Side-chain variants of a minibinder against a bacterial SnoaL-like protein

A protein surface that places exposed nonpolar side chains beside charged ones poses a chemical problem: a partner has to cover the former without stripping the latter of water and offering nothing in return. The target here, a predicted SnoaL-like aldol condensation-catalyzing enzyme from bacteria, presented such a surface to an 84-residue helical minibinder. All structures and outcomes below were computed rather than measured, and real binding may differ.

Target sequence: MTVQKIDFNALKRPHWNQTQEQNANLVIDFVQGIMNDHDFEYITETFGKHNYVQHNRNMPDGIDGLVGYLKKFVKNFPEFNYDVKKIIVDGDMVSLHSHATLKHKHRGNQEKGFNIIDTWRVDNGKLVEHWDAVQAIDLPMRLYATFVGGRKMNKNGFF

Starting binder sequence: SRRKKILKLGLAKYFINYYQRVVDSDDYDEDDKQLARGFIDVLQDFVDENLTPDLEEDVAAVLKEYEQLDSPDEVYDQYVKQMQ

In silico complex, binder last:
């Protein structure tokens, strides 16, 4: 089984200034490490030393909160993967449009998995705030959303 | 509400049984079975957190209702209708 490597050079946009490119690269390094590599020790050590405000209802604030959630998730679904399709940068905000899948055999199949938009705010080279919108594509993903959705793990709201 | 919790528990139990049949079937490969086990764990965690003895009879009745339907898609659609 091959861990997907996100091709930042294929995704980057020529009109970004240096800071915007650095911010986008930081977000891609984070997503590669946590969503694809599942290297939670590296993520905690590299990204986990500052405030991280979470707007996904199902996760608490902080990188440790996200890592805790994902450790449990990937224990059940060890082939969990993000296929990043687009990067959008506006000021200090970086958004990814991604196809997430639970099994290697589902990769590239638009009838399976999640359709996800993630947005991070970057401040002085640090990921400090996160929002998302997650569309469950198939019945198993809708079941997941039904049973995990609605729990309120932070007070920040969706916006 | 109590009613919505009972419906959701019934749905969870229906899909635990559905995915257990996948695990037990010779018609599925090990990748499919591993995925089914993952969903069983997620659903079982919900049941363990939410099912109490006072709900068991009502949840069993919902499960029985869902088992009369022809497919997992129809069960999910019925659940959605019942949740309004």
């Amino acid at each position: 089984m091959t861990v997907q490597k996100i091709d930042f050079n294929a995704l980057k946009r020529p009109h970004w200034n240096q800071t915007q490119e650095q911010n986008a690269n930081l977000v891609i390094d984070f997503v590669q490490g946590i969503m694809n590599d599942h290297d939670f020790e590296y993520i905690t050590e590299t990204f986990g030393k500052h405030n991280y405000v979470q707007h996904n209802r199902n996760m608490p604030d902080g990188i440790d909160g996200l890592v805790g959630y994902l450790k449990k998730f990937v224990k059940n679904f060890p082939e969990f993967n993000y296929d990043v399709k687009k990067i959008i940068v506006d000021g200090d905000m970086v958004s990814l449009h991604s196809h997430a899948t639970l099994k290697h055999k589902h990769r590239g199949n638009q009838e399976k998995g999640f359709n996800i938009i993630d947005t991070w705010r970057v401040d002085n080279g640090k990921l400090v705030e996160h929002w998302d919108a997650v569309q469950a594509i198939d019945l198993p993903m809708r079941l997941y959303a039904t049973f995990v959705g609605g729990r309120k793990m932070n007070k920040n709201g969706f916006f | 509400s109590r009613r919505k919790k009972i419906l959701k528990l019934g749905l969870a139990k229906y899909f635990i049984n559905y995915y257990q049949r996948v695990v037990d079937s010779d018609d599925y490969d090990e990748d499919d079975k591993q995925l089914a086990r993952g969903f069983i764990d997620v659903l079982q965690d919900f049941v363990d957190e939410n099912l109490t003895p006072d709900l068991e009879e009502d949840v069993a009745a919902v499960l029985k209702e869902y088992e009369q339907l022809d497919s997992p898609d129809e069960v999910y659609d019925q659940y959605v209708k019942q949740m309004q």

In the starting model, binder helices 1 and 4 lay against the target helix spanning L139 to V148. Binder helix 2 reached from there to target F77, L102, K103 and K105. Each variant was built on, and compared with, the best design so far, termed the incumbent. Mutations always refer to the binder.

The affinity of the D73M variant was estimated to be close to that of the incumbent. In helix 4, aspartate had only grazed target L139 and R142, whereas methionine settled against L139. This added nonpolar contact brought no evident benefit, and the starting design was retained.

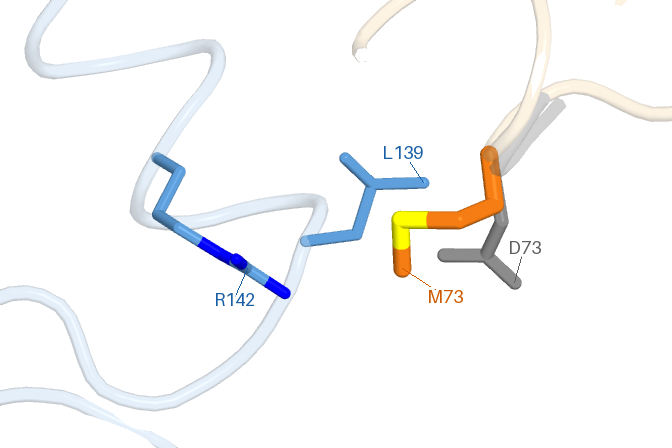
D73M beside target L139 and R142, with the old side chain gray, the new one orange and target residues blue. Dashes in these pictures mark polar contacts in a single prediction; only those that persist from model to model count as bonds in the text.

F39L+Y76L appeared to have lower predicted affinity than the incumbent and was dropped. Binder F39, in helix 2, had contacted target F77, L102, P140 and M141, but leucine kept only P140. Binder Y76, in helix 4, had rested on target L139, R142 and L143 and hydrogen-bonded to T146, while its replacement scarcely reached the target. The salt bridge from binder E49 to target R151 also disappeared. Either smaller side chain could have been responsible.

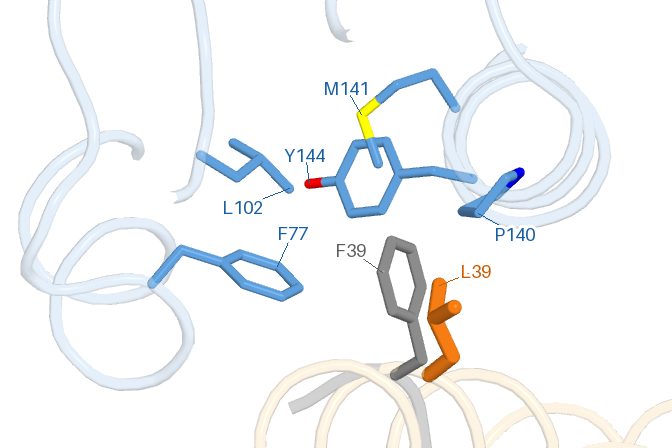
F39L among target F77, L102, P140, M141 and Y144.

With F39M on the binder, predicted binding went up, and this variant became the incumbent. Methionine kept target F77 and P140 and exchanged L102 and M141 for L143, while binder L35 gained contact with target P140. A flexible, unbranched nonpolar chain may have fitted this space better than a rigid ring or a branched leucine.

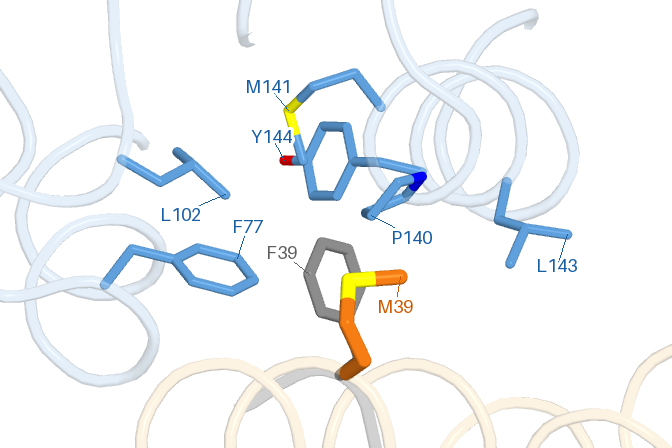
F39M among target F77, L102, P140, M141, L143 and Y144.

The affinity of K13V+Q34E was estimated to exceed the incumbent's, and both mutations were carried forward. Binder position 13, in helix 1, made no lasting target contact with either residue. In helix 2, the glutamine's hydrogen bond to target K103 became a salt bridge, and the glutamate also touched target P78. The new charge pair was the likelier source of the gain, despite the nearby negative charge of target E79, although neither mutation was tested alone.

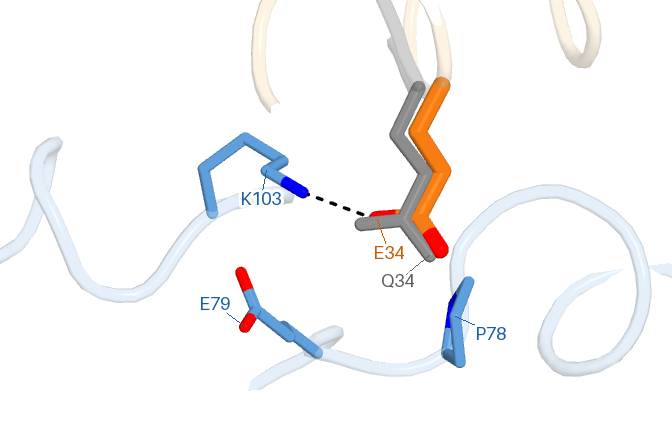
Q34E beside target P78, E79 and K103.

Judging by the prediction, D31Y+L35Q had far lower affinity than the incumbent. Near the start of helix 2, tyrosine replaced the aspartate's salt bridge to target K103 with a backbone hydrogen bond and leaned on target E79. Binder L35 had covered target L102 and P140, whereas glutamine lay against F77 and K103. Binder E34 lost its salt bridge too. Both the broken charge pairs and a polar amide in nonpolar surroundings were plausible costs, and the variant was discarded.

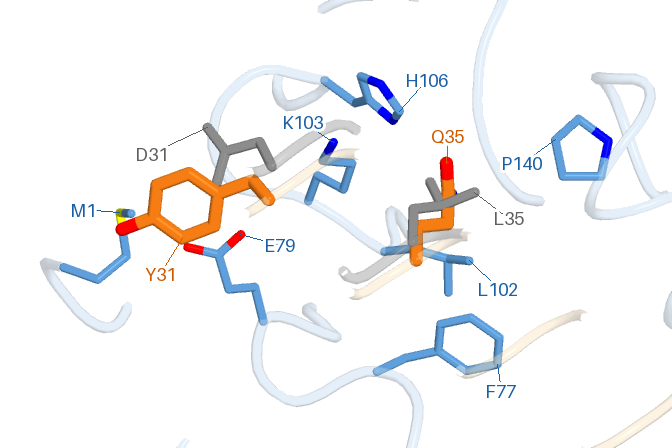
D31Y and L35Q near target F77, E79, L102, K103, H106 and P140.

E57K left modelled binding flat against the incumbent and was not kept. Neither glutamate nor lysine at this helix 3 position held a contact with the target, which probably explained why reversing the charge mattered so little.

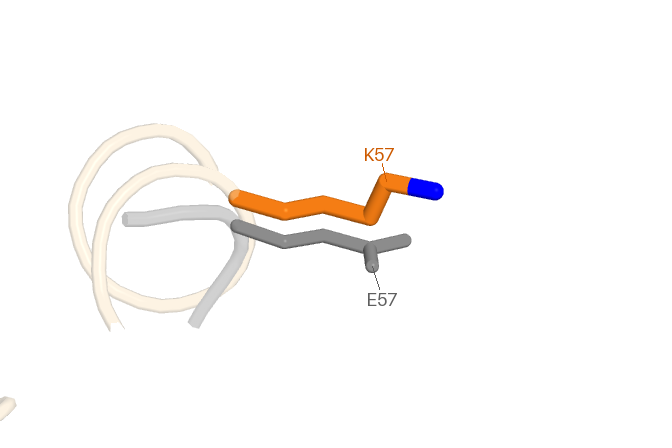
E57K, with no target residue close enough to be drawn.

The F15V+D73R variant's affinity was estimated to be far below the incumbent's. Binder F15, in helix 1, had spanned target L139 and L143. Valine reached only the latter, and binder Y19 lost its own contact with target L143. The new arginine touched target L139 but brought positive charge close to target R142. Thinner nonpolar coverage and repulsion may both have contributed, and neither mutation was retained.

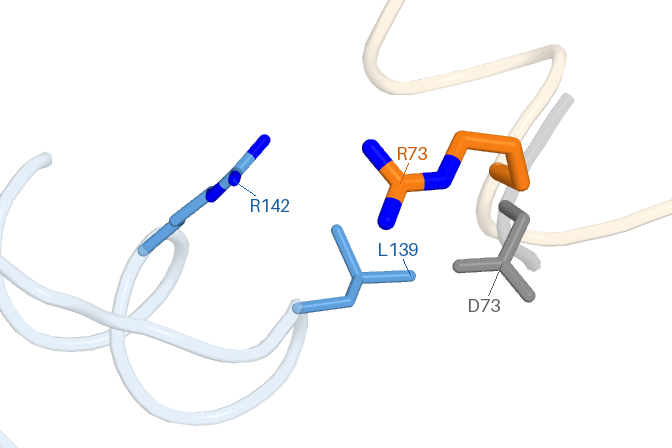
D73R beside target L139 and R142.

D41N+L43I appeared to have higher computed affinity than the incumbent and replaced it. In helix 2, aspartate had only brushed target N76, whereas asparagine, whose amide can both donate and accept, formed a hydrogen bond with it. Isoleucine met target F147 as leucine had. Elsewhere, binder L35 shifted from target P140 to F77, and binder Y76 lost its hydrogen bond to target T146. The bond to target N76 offered a reasonable explanation, but a better fit of isoleucine could not be excluded.

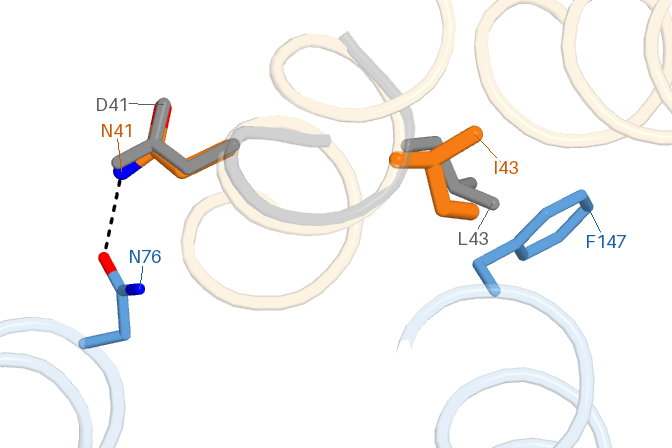
D41N and L43I with target N76 and F147.

With L35F+S71K, predicted binding stayed level, and the incumbent stood. Phenylalanine kept the leucine's contacts with target F77 and L102 and extended to K103, P140 and M141. Binder position 71, in a loop, did not engage the target before or after. A larger nonpolar residue thus seemed to be accommodated at position 35 without any clear advantage.

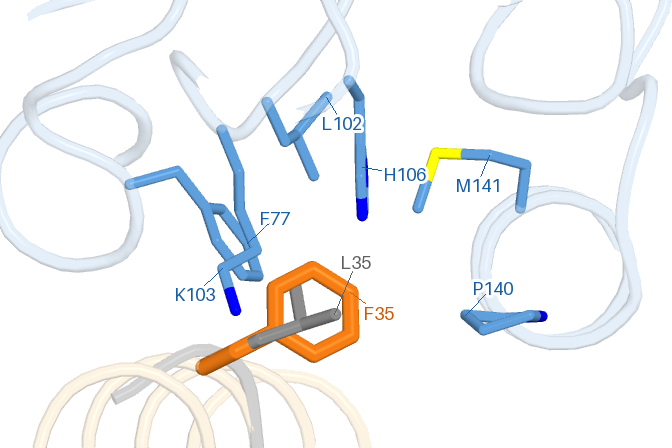
L35F among target F77, L102, K103, H106, P140 and M141.

The affinity of A12S+M39Q was estimated to be much lower than the incumbent's, and the pair was rejected. In helix 1, serine touched target F147 as alanine had. Glutamine hydrogen-bonded to the backbone of target P140 but gave up the methionine's contacts with target F77 and L143. That bond may not have repaid the cost of burying an amide, although the serine could have shared the blame.

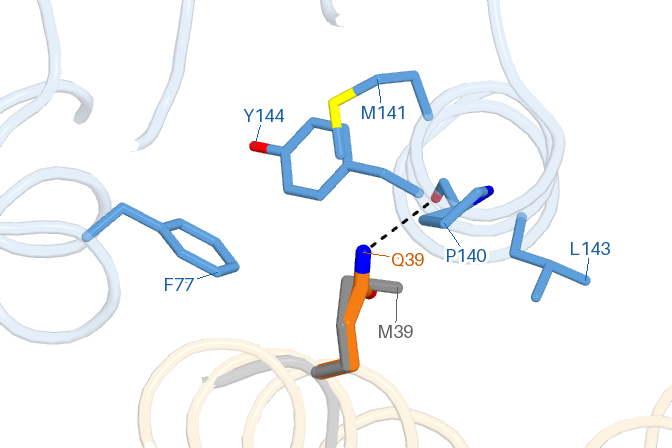
M39Q among target F77, P140, M141, L143 and Y144.

In the model, G38Y+P72V seemed to bind far more weakly than the incumbent, which was kept. Both original residues had made only glancing contact. The tyrosine, in helix 2, pressed against target N76, F77 and Y144, and the valine, in helix 4, against target L139. Meanwhile, binder L35 lost target L102, and binder M39 lost target F77. A bulky ring in place of glycine may have displaced its neighbors, but its effect was not separated from that of removing the proline.

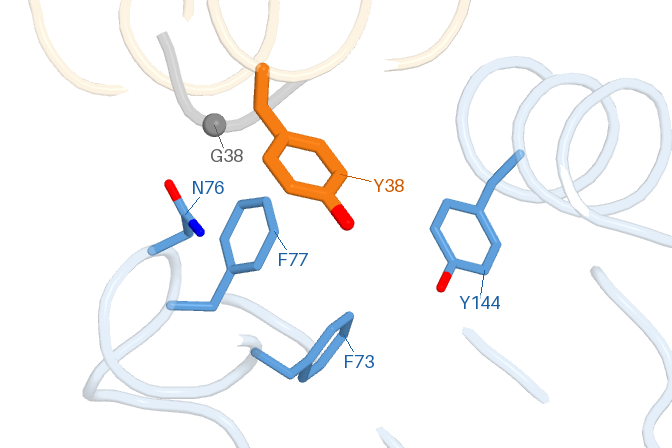
G38Y near target F73, N76, F77 and Y144.

L35Q+V42W sent predicted binding sharply down from the incumbent's level and was set aside. Glutamine only skimmed target F77 and L102, where leucine had been seated. In helix 2, tryptophan kept the valine's contacts with target F77 and Y144 and added M141, while binder M39 lost target F77. Both variants containing L35Q had now fared very poorly, suggesting a need for a nonpolar residue there, though crowding by tryptophan was also possible.

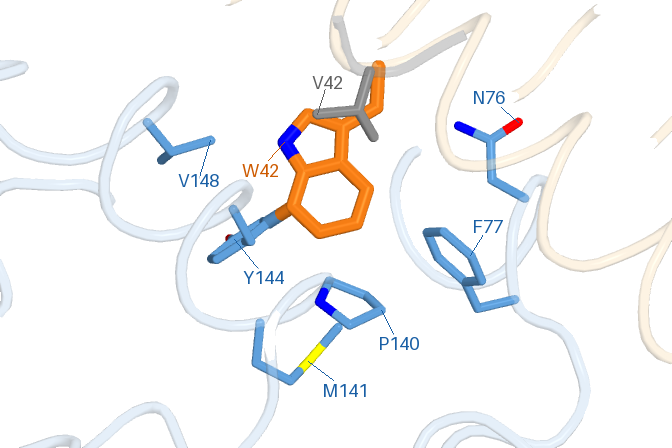
V42W among target N76, F77, P140, M141, Y144 and V148.

The F46W variant's affinity was estimated to be about that of the incumbent, so phenylalanine stayed. Either ring at this helix 2 position lay against target F147, and the larger one found no further partner. Binder Y76 regained its hydrogen bond to target T146 without evident benefit.

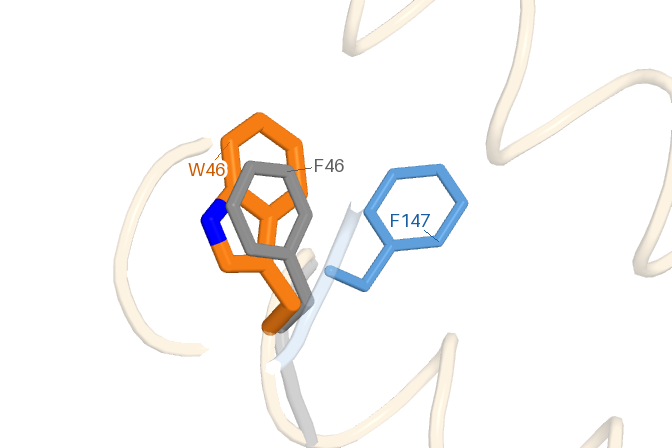
F46W beside target F147.

D32N appeared to match the incumbent in predicted affinity and was not adopted. The aspartate, early in helix 2, had formed a salt bridge with target K105, which asparagine hardly touched. This charge pair seemed dispensable, perhaps because binder D29 also paired with that lysine.

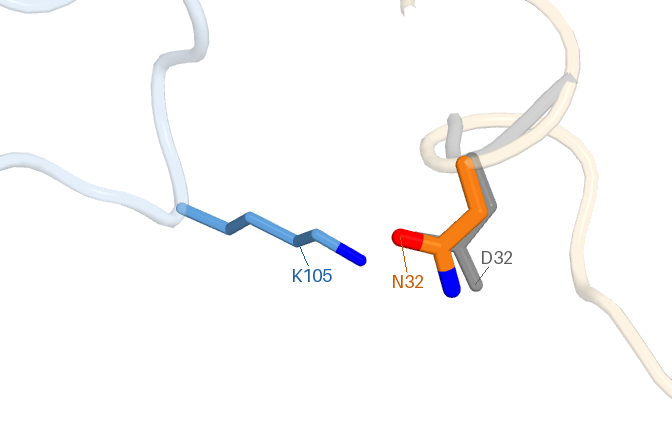
D32N beside target K105.

With A12I+F46L, computed binding went down, and the incumbent remained. Both positions stayed in touch with target F147, and leucine also reached target Y144 and V148. However, binder K8 lost its contact with target T146, including the hydrogen bond to that residue's backbone, and binder L35 lost target F77. The bulkier isoleucine, one turn from binder K8, may have shifted helix 1, though the pairing left this uncertain.

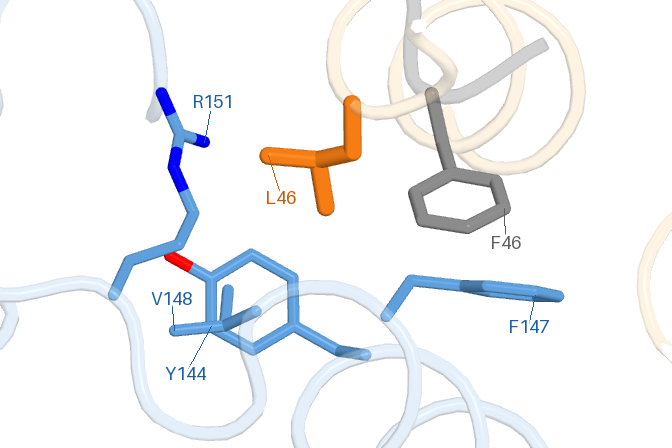
F46L near target Y144, F147, V148 and R151.

The affinity of Y79W was estimated to be similar to the incumbent's, and the mutation was not carried forward. Tyrosine and tryptophan at this helix 4 position both rested on target T146, so the larger ring apparently had little to add.

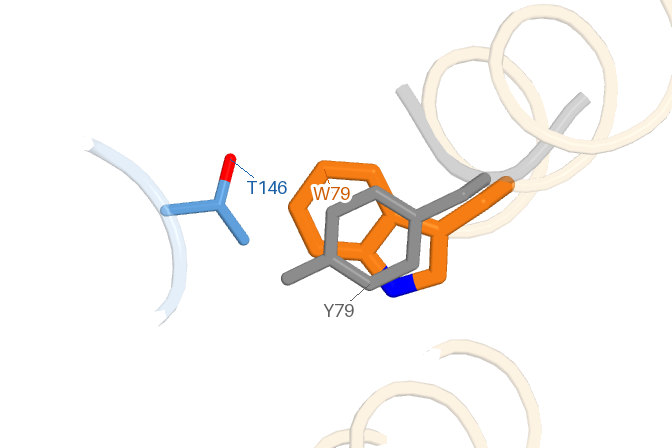
Y79W beside target T146.

Y19F+F46E seemed, by prediction, to bind about as well as the incumbent and did not displace it. In helix 1, phenylalanine preserved the contact with target L143 without the hydroxyl group. Glutamate at position 46 still lay against target F147, while binder M39 lost target L143. The contacts did not explain why trading a ring for a charge was tolerated.

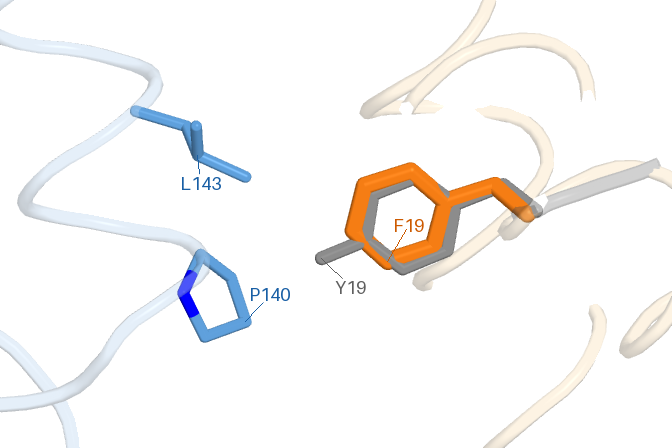
Y19F near target P140 and L143.

A12I+E49D brought predicted binding down relative to the incumbent and was dropped. Isoleucine again kept the alanine's contact with target F147. In helix 2, glutamate had formed a salt bridge with target R151, whereas aspartate, one methylene shorter, held no stable contact. The lost reach was a plausible cause, but so was bulk at position 12, since both variants containing A12I fell behind.

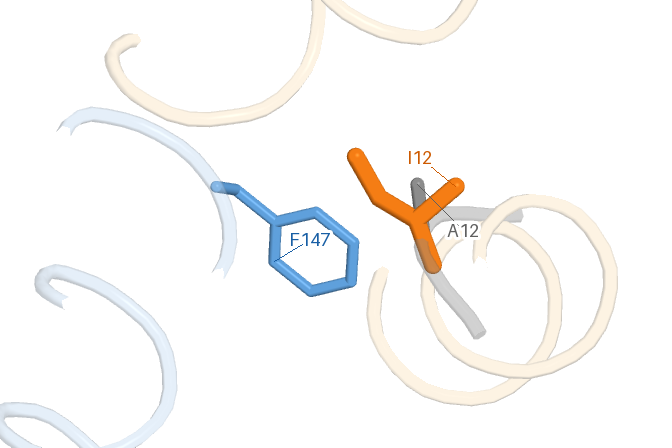
A12I beside target F147.

The best design overall was K13V+Q34E+F39M+D41N+L43I. It was predicted to bind far better than the starting design, and its interface was modelled with confidence.

Final binder sequence: SRRKKILKLGLAVYFINYYQRVVDSDDYDEDDKELARGMINVIQDFVDENLTPDLEEDVAAVLKEYEQLDSPDEVYDQYVKQMQ

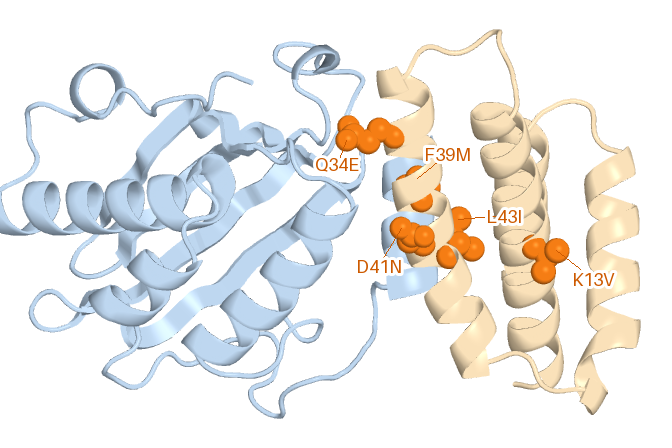
The final complex, with the target pale blue, the binder pale orange and side chains that differ from the start shown as orange spheres.

Taken together, the predictions favored a nonpolar center on binder helix 2, facing target F77, L102, P140 and L143. Methionine was the preferred residue at binder position 39 and the only improvement isolated by a single mutation, while leucine or phenylalanine served at position 35. Around them, the best design kept aromatic F15 and Y76 over target L139 and L143, and compact residues at binder positions 12, 38 and 42. Binder I43 met target F147, and binder positions 19, 46 and 79 tolerated some change.

At the polar rim, the favored arrangement set acidic binder residues against basic ones: D31 and E34 with target K103, E49 with target R151 and, in the final model, D73 with target R142. Binder N41 supplied an amide for target N76. The predictions argued against glutamine at binder positions 35 and 39, added bulk at 12, 38 and 42, smaller side chains at 15, 49 and 76, loss of the acid at 31 and positive charge at 73, although each of these cautions rested on paired mutations. Extra contacts alone did not reliably raise predicted affinity, and the shape and polarity of each side chain appeared to matter more.